Scientist: The target is a putative nucleotidyltransferase from Pseudomonadota, possibly just one domain of it: MTFDITTYHFYQKLIQLPFVEKIILFGSRANGTFRPKSDIDIAIFCPSADTYQWNEVLNIIEDADTLLSIDCINLNDLPSNSSLKATIEANGIVIYEKIKS

The starting design is a 91-residue minibinder: SREHERLLRRLLALVEAMLAAIERWRESRRRSRRPPTPHQEQVAAEAAIVQKQLLELRDVLRNRPGEVSYEDAQAFYRNISRALRFLEQQQ

Here is the predicted structure of the unmutated complex.
Amino acid sequence: MTFDITTYHFYQKLIQLPFVEKIILFGSRANGTFRPKSDIDIAIFCPSADTYQWNEVLNIIEDADTLLSIDCINLNDLPSNSSLKATIEANGIVIYEKIKS
Amino acid sequence: SREHERLLRRLLALVEAMLAAIERWRESRRRSRRPPTPHQEQVAAEAAIVQKQLLELRDVLRNRPGEVSYEDAQAFYRNISRALRFLEQQQ
């Protein structure tokens, strides 16, 4: 088991952000000719995040403590009818969910 | 386009730099007398994955560069640049 995202420092930084409510691990390799594909695919649910707060997420990803490539998606930016959103909801694994009060 | 060709050349150079950096990191680990930390073990596993990807990309860039679109080259460049920066911090 060499792929446990919860052990990375970038994951720990993300879950400390008060506006991050859920992180969903998803993944699909693009089938086709030679194209970039992410090693780590995460979607973040942060419905109250503004542009500055989302940029805070992107900065954490930019400085991630891994050689692997990361695709980090703001779930709120996806249209409700998108096939990607449907795939994330159907096949994704929730790796963080903020405890509601 | 001329921008695309320049980007492909820069990307190939970056790929070769990253492959060399992986090898320097592995050599440094081999010379160390200390056992590897869990983080170093994780980086070693990641390096094996990334090296395979880079060797494939290098072959395409050397022999079939037209198969890499401008958008894909930009994505590769960004991803590899980030990875190289992280790896250099491990030294």

Where do they meet?

Colleague: The binder's second and third helices lie against the target's loop from A64 to S69, with target Y8, E62, D39 and the F34 to P36 stretch around it. Every structure here, and every gain, loss or tie, is a computational estimate rather than a measurement.

Scientist: Take E56D/F86L. Binder E56 rests against target F34, and binder F86 against target D65, T66 and L67. Is this mutant predicted to bind worse than the starting design?

Colleague: No, about the same, so the start remains the running best. Binder D56 hardly reaches target F34, while L86 keeps the phenylalanine's partners and binder Q42 picks up target F3. Position 86 apparently need not be aromatic to cover the loop.

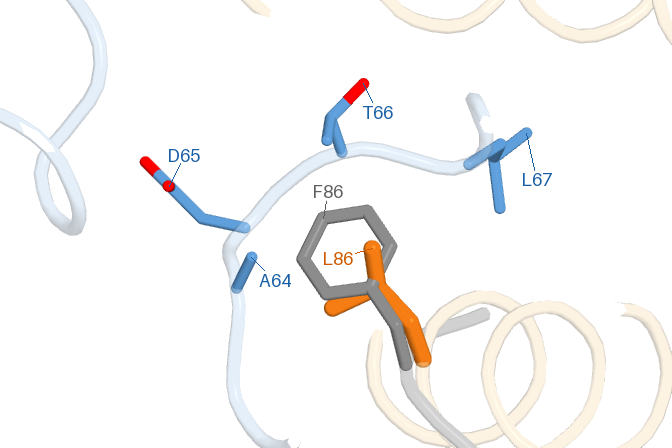
Binder F86L beside target D65, T66 and L67, with the old side chain gray, the new one orange and target residues blue. The close-ups each come from a single predicted structure, whose polar contacts are dashed; a bond that most other predictions lack is treated as absent in the text.

Scientist: In V43L/F86Y, binder V43 only grazes target L67, and F86 covers that same loop. Would swapping the running best for this mutant improve our hit?

Colleague: Yes, a predicted improvement, and both mutations carry forward. Binder L43 packs against target L67, and Y86 adds a hydrogen bond to the backbone of target D65, though binder E56 leaves target F34. Leucine's longer reach or tyrosine's hydroxyl could be responsible; they arrive together.

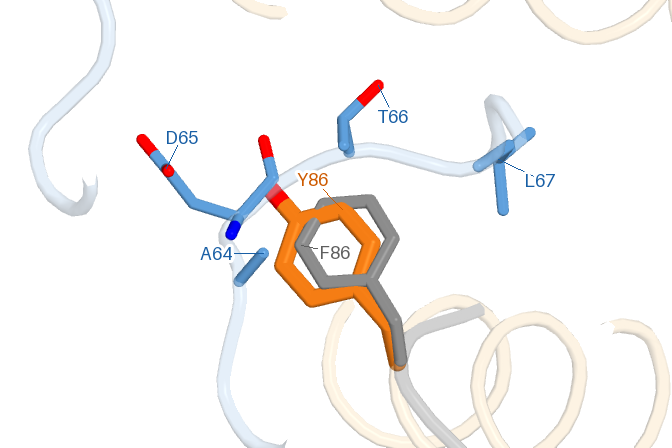
Binder F86Y with target A64, D65, T66 and L67.

Scientist: Now R82I/R85Q. Binder R82 lies against target E62 and hydrogen-bonds to the backbone of target A64, T66 and L68. Binder R85 forms a salt bridge and a backbone hydrogen bond with that E62. Is binding enhanced?

Colleague: No, the prediction is greatly diminished binding. Binder I82 merely brushes target E62, and Q85 has no lasting contact. Isoleucine cannot donate side-chain hydrogen bonds and glutamine has no charge, which probably explains the loss.

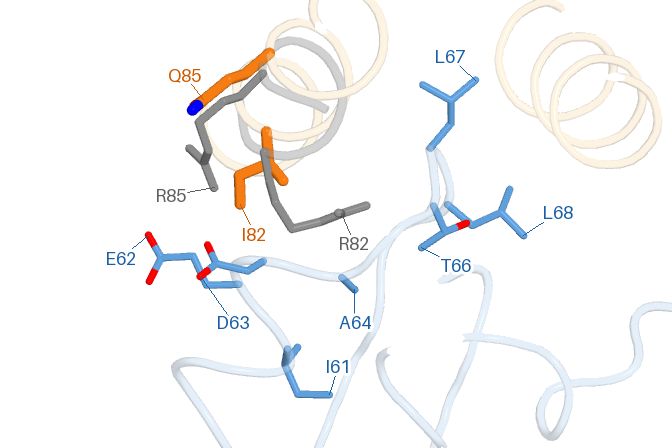
Binder R82I/R85Q with target I61 to A64 and T66 to L68.

Scientist: R82K/R85I replaces the same arginines. Which way does predicted affinity shift?

Colleague: Downward. Binder K82 still lies against target E62 but hydrogen-bonds to the backbone of target I61 instead, and I85 finds no partner. Lysine keeps the charge but seemingly cannot span the loop's carbonyls as arginine's broad guanidinium group does. Losing the salt bridge may contribute too.

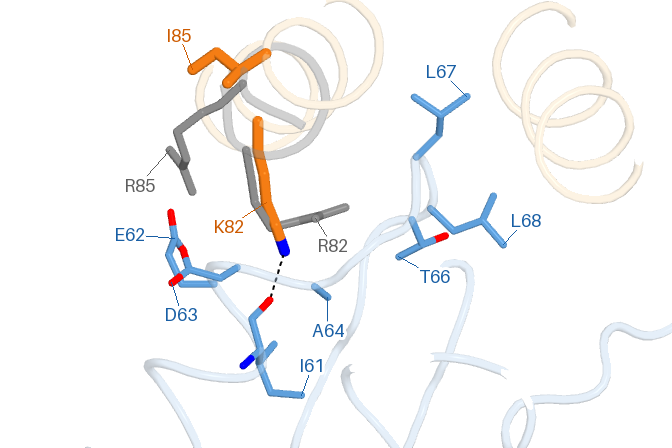
Binder R82K/R85I near target I61, E62, A64, T66 and L68.

Scientist: Binder F76 sits against target F34, R35 and P36. What would you expect F76W to do to binding strength?

Colleague: Probably nothing, so it is not kept. Binder W76 holds only target P36. The bigger ring seems to have little to gain or lose on this patch.

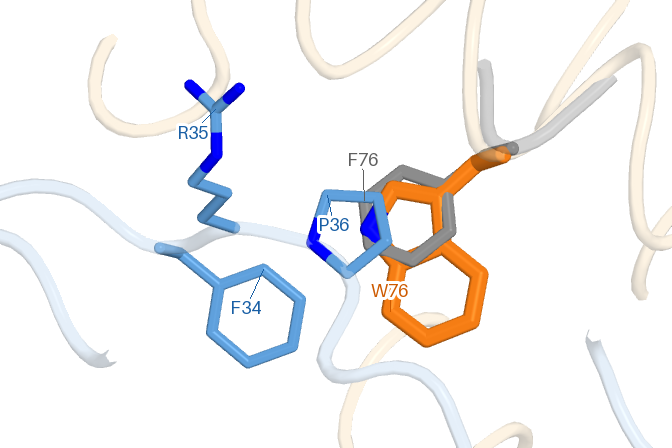
Binder F76W with target F34, R35 and P36.

Scientist: In E67K/F76H/Y86R, the binder's own loop residue E67 grazes target F34, F76 has the contacts just described, and Y86 covers target D65 to L67, bonding to the D65 backbone. Does this bind better?

Colleague: No, it is predicted to bind worse. Binder K67 has no stable contact, H76 keeps only target P36, and binder L57 leaves target F34. Binder R86 bonds to the backbone of target D63 and A64 but stops packing on T66. The new bonds apparently fail to offset the lost packing, though no single mutation can be blamed.

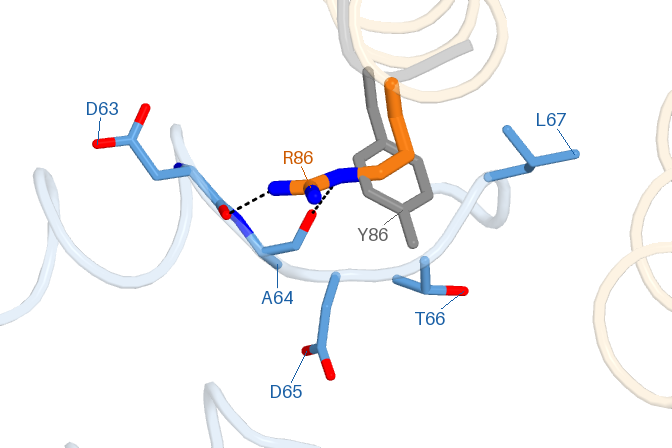
Binder Y86R with target D63 through L67.

Scientist: R85K/Y86G changes the binder's salt bridge partner for target E62 and its tyrosine over the loop. Is it worse than the running best?

Colleague: Yes, far worse in the predictions. Neither binder K85 nor G86 keeps a steady contact, so positive charge alone does not preserve the salt bridge here. Glycine offers no side chain for packing and may also loosen the helix.

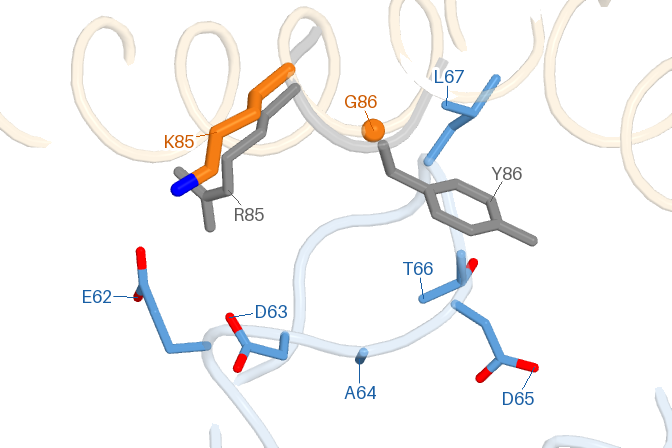
Binder R85K/Y86G with target E62 through L67.

Scientist: For D72Q/A83V, binder D72 touches target R35 and P36, and binder A83 touches target L67. Would this swap improve our hit?

Colleague: No, it is computed to be a lateral change, and the running best stands. Binder Q72 retains target P36, V83 retains target L67, and both binder 72 and F76 lose target R35. That suggests R35 matters little and position 83 has room for valine.

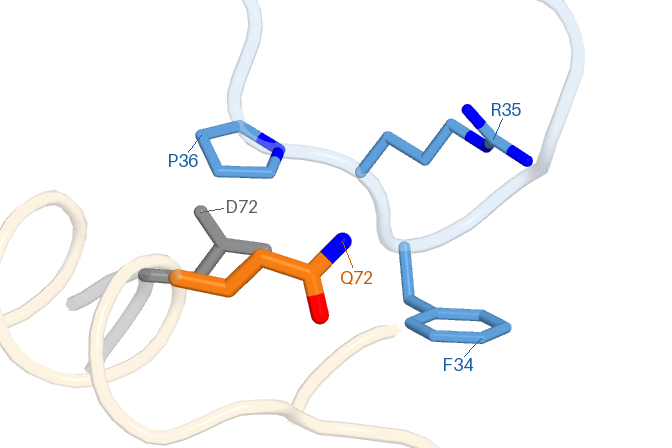
Binder D72Q with target F34, R35 and P36.

Scientist: Consider I49M/F76W/R82E. Binder I49 packs against target F3 and L68, F76 against target F34 to P36, and R82 bonds to the loop backbone. Is binding enhanced?

Colleague: No, it is predicted to be sharply diminished. Binder M49 shifts to target M1 and F3, and W76 keeps its patch, but E82 makes no lasting contact and binder R85 lets go of target E62. Since F76W alone is neutral, I suspect the charge reversal: glutamate cannot donate to carbonyls and should repel E62. A contribution from I49M remains possible.

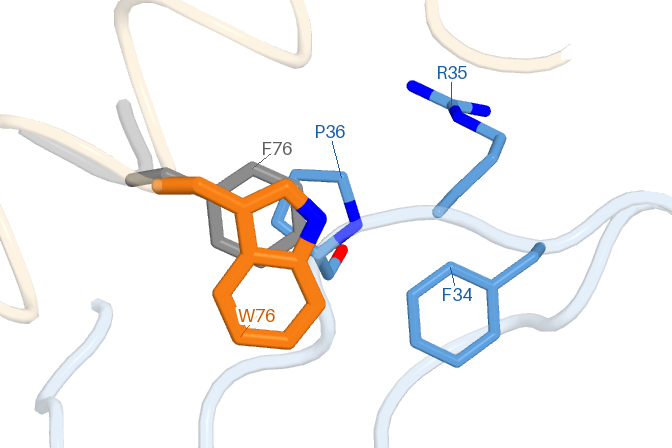
Binder F76W beside target F34, R35 and P36.

Scientist: Next is E46K/N79S/R82W. Binder E46 hydrogen-bonds to target Y8, T66 and the L67 backbone while packing against F3 and T66 to L68. Binder N79 touches target S69, and R82 holds the loop. Which way does affinity move?

Colleague: Steeply downward, by prediction. No reliable bound arrangement emerges, so the new contacts are unknown. Lysine cannot accept hydrogen bonds as glutamate does, and tryptophan cannot reproduce arginine's network, so both plausibly hurt.

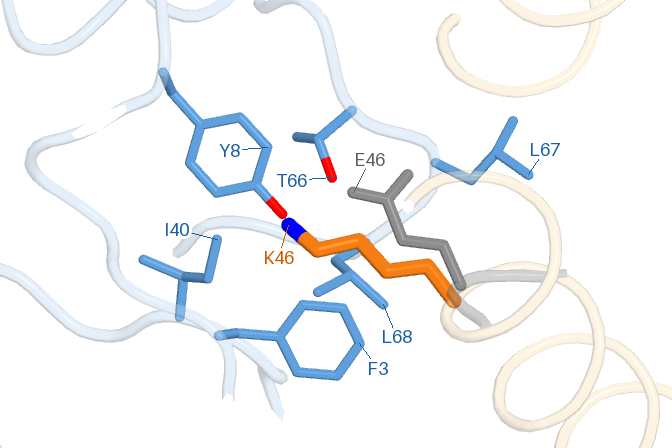
Binder E46K, overlaid on the earlier design's pose, with target F3, Y8 and T66 to L68.

Scientist: L43M/E46D/R85N alters binder L43 on target L67, E46 with those same bonds, and R85 on target E62. What do you expect for binding strength?

Colleague: Probably much weaker binding. Binder M43 still meets target L67. Binder D46 keeps the bonds to target Y8 and T66 but loses the L67 backbone bond and most of its packing. Binder N85 loses its partner, and Y86 comes off target L67. Aspartate looks too short, although the missing salt bridge could matter as much.

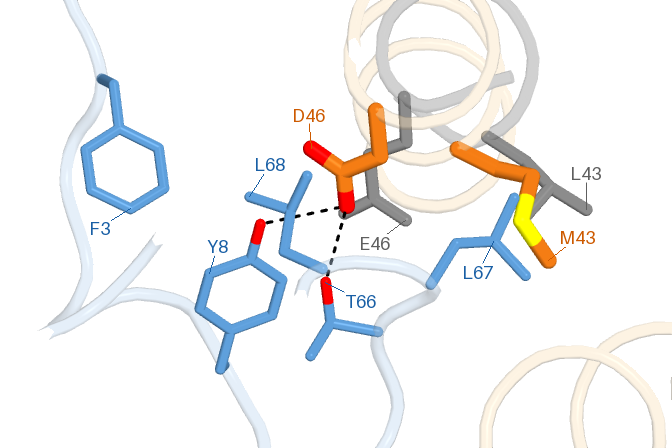
Binder L43M/E46D with target F3, Y8, T66, L67 and L68.

Scientist: Binder L87 packs against target L67. Does L87Y make it bind better?

Colleague: No, modelled binding is worse. Binder Y87 scarcely touches target L67, and neighbouring Y86 loses its bond to the target D65 backbone. The long, flat ring probably fits poorly where a branched leucine sits comfortably.

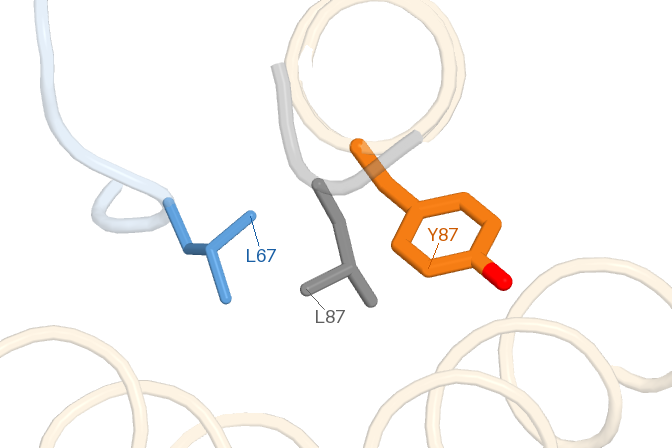
Binder L87Y with target L67.

Scientist: In Q42V/E46V/L87A, binder Q42 touches target F3 and hydrogen-bonds to Y8, E46 bonds to target Y8 and the loop, and L87 meets target L67. Is this a worse binder?

Colleague: Yes, it is predicted to be much worse, with no trustworthy model of the complex. Valine side chains cannot hydrogen-bond and alanine offers less packing, so several losses may add up.

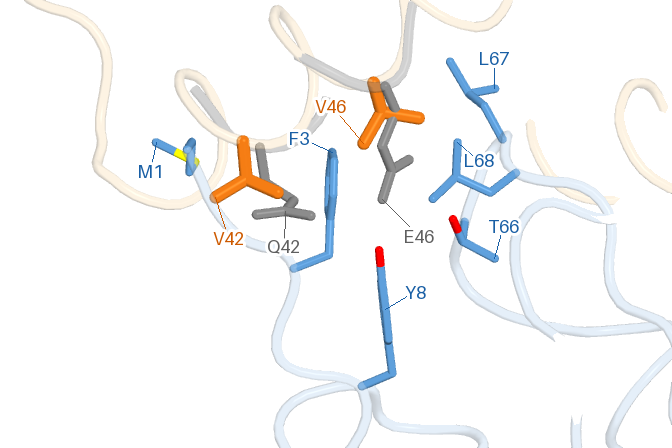
Binder Q42V/E46V, superimposed on the earlier design's pose, with target M1, F3, Y8 and T66 to L68.

Scientist: Binder E67 only skims target F34. Would swapping in E67A improve our hit?

Colleague: No, it is a predicted setback. Binder A67 skims target F34 just as lightly, so the contacts do not explain it.

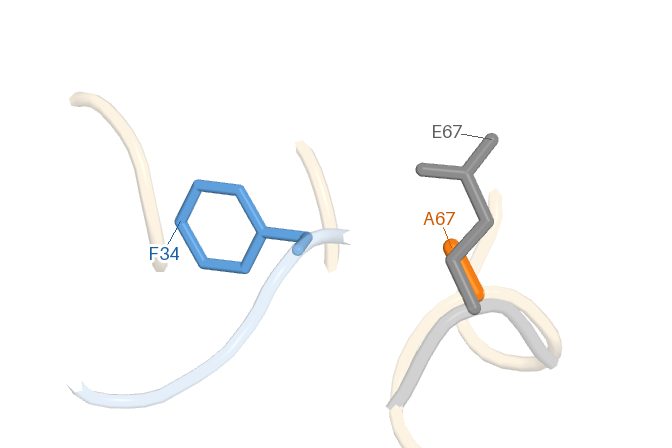
Binder E67A with target F34.

Scientist: E46M/I49R/L87K changes binder E46 with its hydrogen bonds, I49 on target F3 and L68, and L87 on target L67. Is binding enhanced?

Colleague: No, it is expected to be heavily diminished, and the docking is too uncertain to read contacts from. Methionine lacks the carboxylate, and two positive charges replace side chains facing hydrophobic target residues. Any of these could be costly.

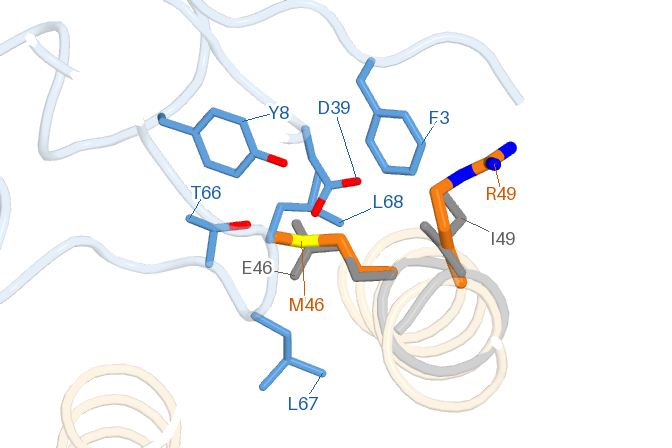
Binder E46M/I49R, placed on the earlier design's pose, with target F3, Y8, D39 and T66 to L68.

Scientist: Binder Q42 touches target F3 and hydrogen-bonds to Y8. In which direction does Q42R shift affinity?

Colleague: Upward; predicted affinity rises, and this becomes the running best. Binder R42 packs against target F3 and Y8 and hydrogen-bonds to T7. Binder N79 also gains a bond to the target I70 backbone, while Y86 loses target L67. Arginine's length probably lets it lie along the aromatic rings and still reach a polar partner.

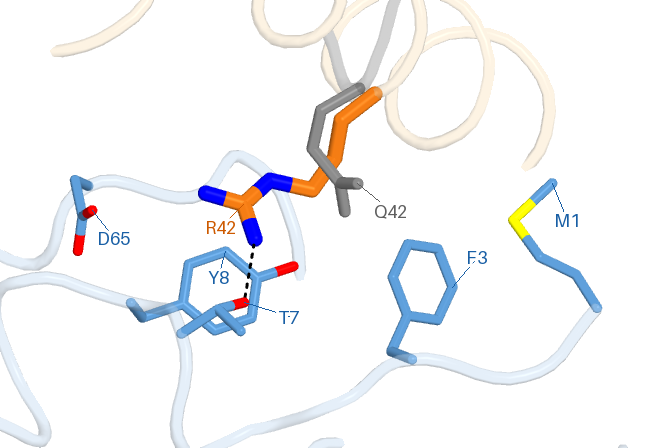
Binder Q42R with target M1, F3, T7, Y8 and D65.

Scientist: In I49A/D59A/A75S, binder I49 now packs against target M1, F3 and L68, while binder D59 and A75 have no steady target contact. What would you expect?

Colleague: Probably stronger binding, and it becomes the running best. None of the new residues holds a contact, but binder R42 leaves target F3 and gains a salt bridge with target D65. A smaller residue at 49 might let the helix settle differently, but the contacts do not show which mutation helps.

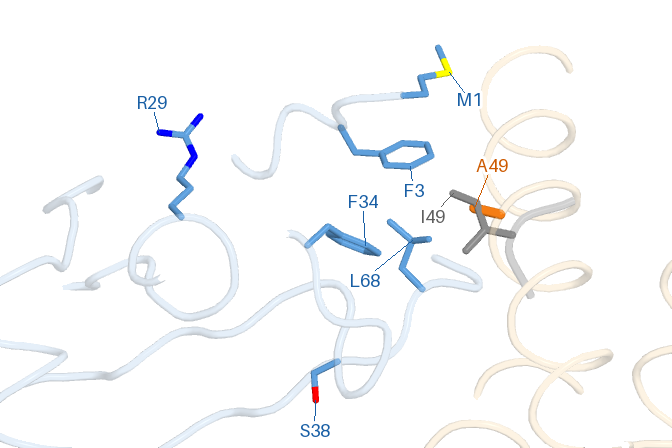
Binder I49A with target M1, F3, F34 and L68.

Scientist: Which design is best overall?

Colleague: That one, predicted to bind far better than the start, with a confidently modelled interface. It carries Q42R/V43L/I49A/D59A/A75S/F86Y: SREHERLLRRLLALVEAMLAAIERWRESRRRSRRPPTPHQERLAAEAAAVQKQLLELRAVLRNRPGEVSYEDAQSFYRNISRALRYLEQQQ

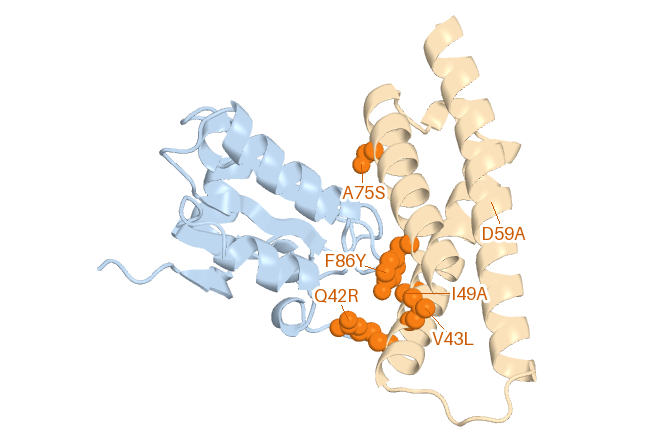
The final complex, with the target pale blue, the binder pale orange and side chains that differ from the start as orange spheres.

Scientist: What does this target want from a binder?

Colleague: The predictions favor a grip on its loop from A64 to L68 and on E62 just before it. That means binder glutamate at 46 for target Y8, T66 and the L67 backbone, arginine at 82 for the loop's carbonyls, and arginine at 85 for target E62. Every mutant changing one of these fares worse, even with like-charged replacements, though each includes other mutations.

They also favor binder arginine at 42, reaching target T7, Y8 and D65, and hydrophobic cover for target L67 from binder L43, V50, A83 and L87. Binder tyrosine at 86 suits target D65 and T66, and alanine is enough at 49. Avoid shortening the key charged side chains or reversing their charges, tyrosine at binder 87, and alanine at binder 67. Changes at binder 72 and 76, facing target F34 to P36, bring no predicted gain.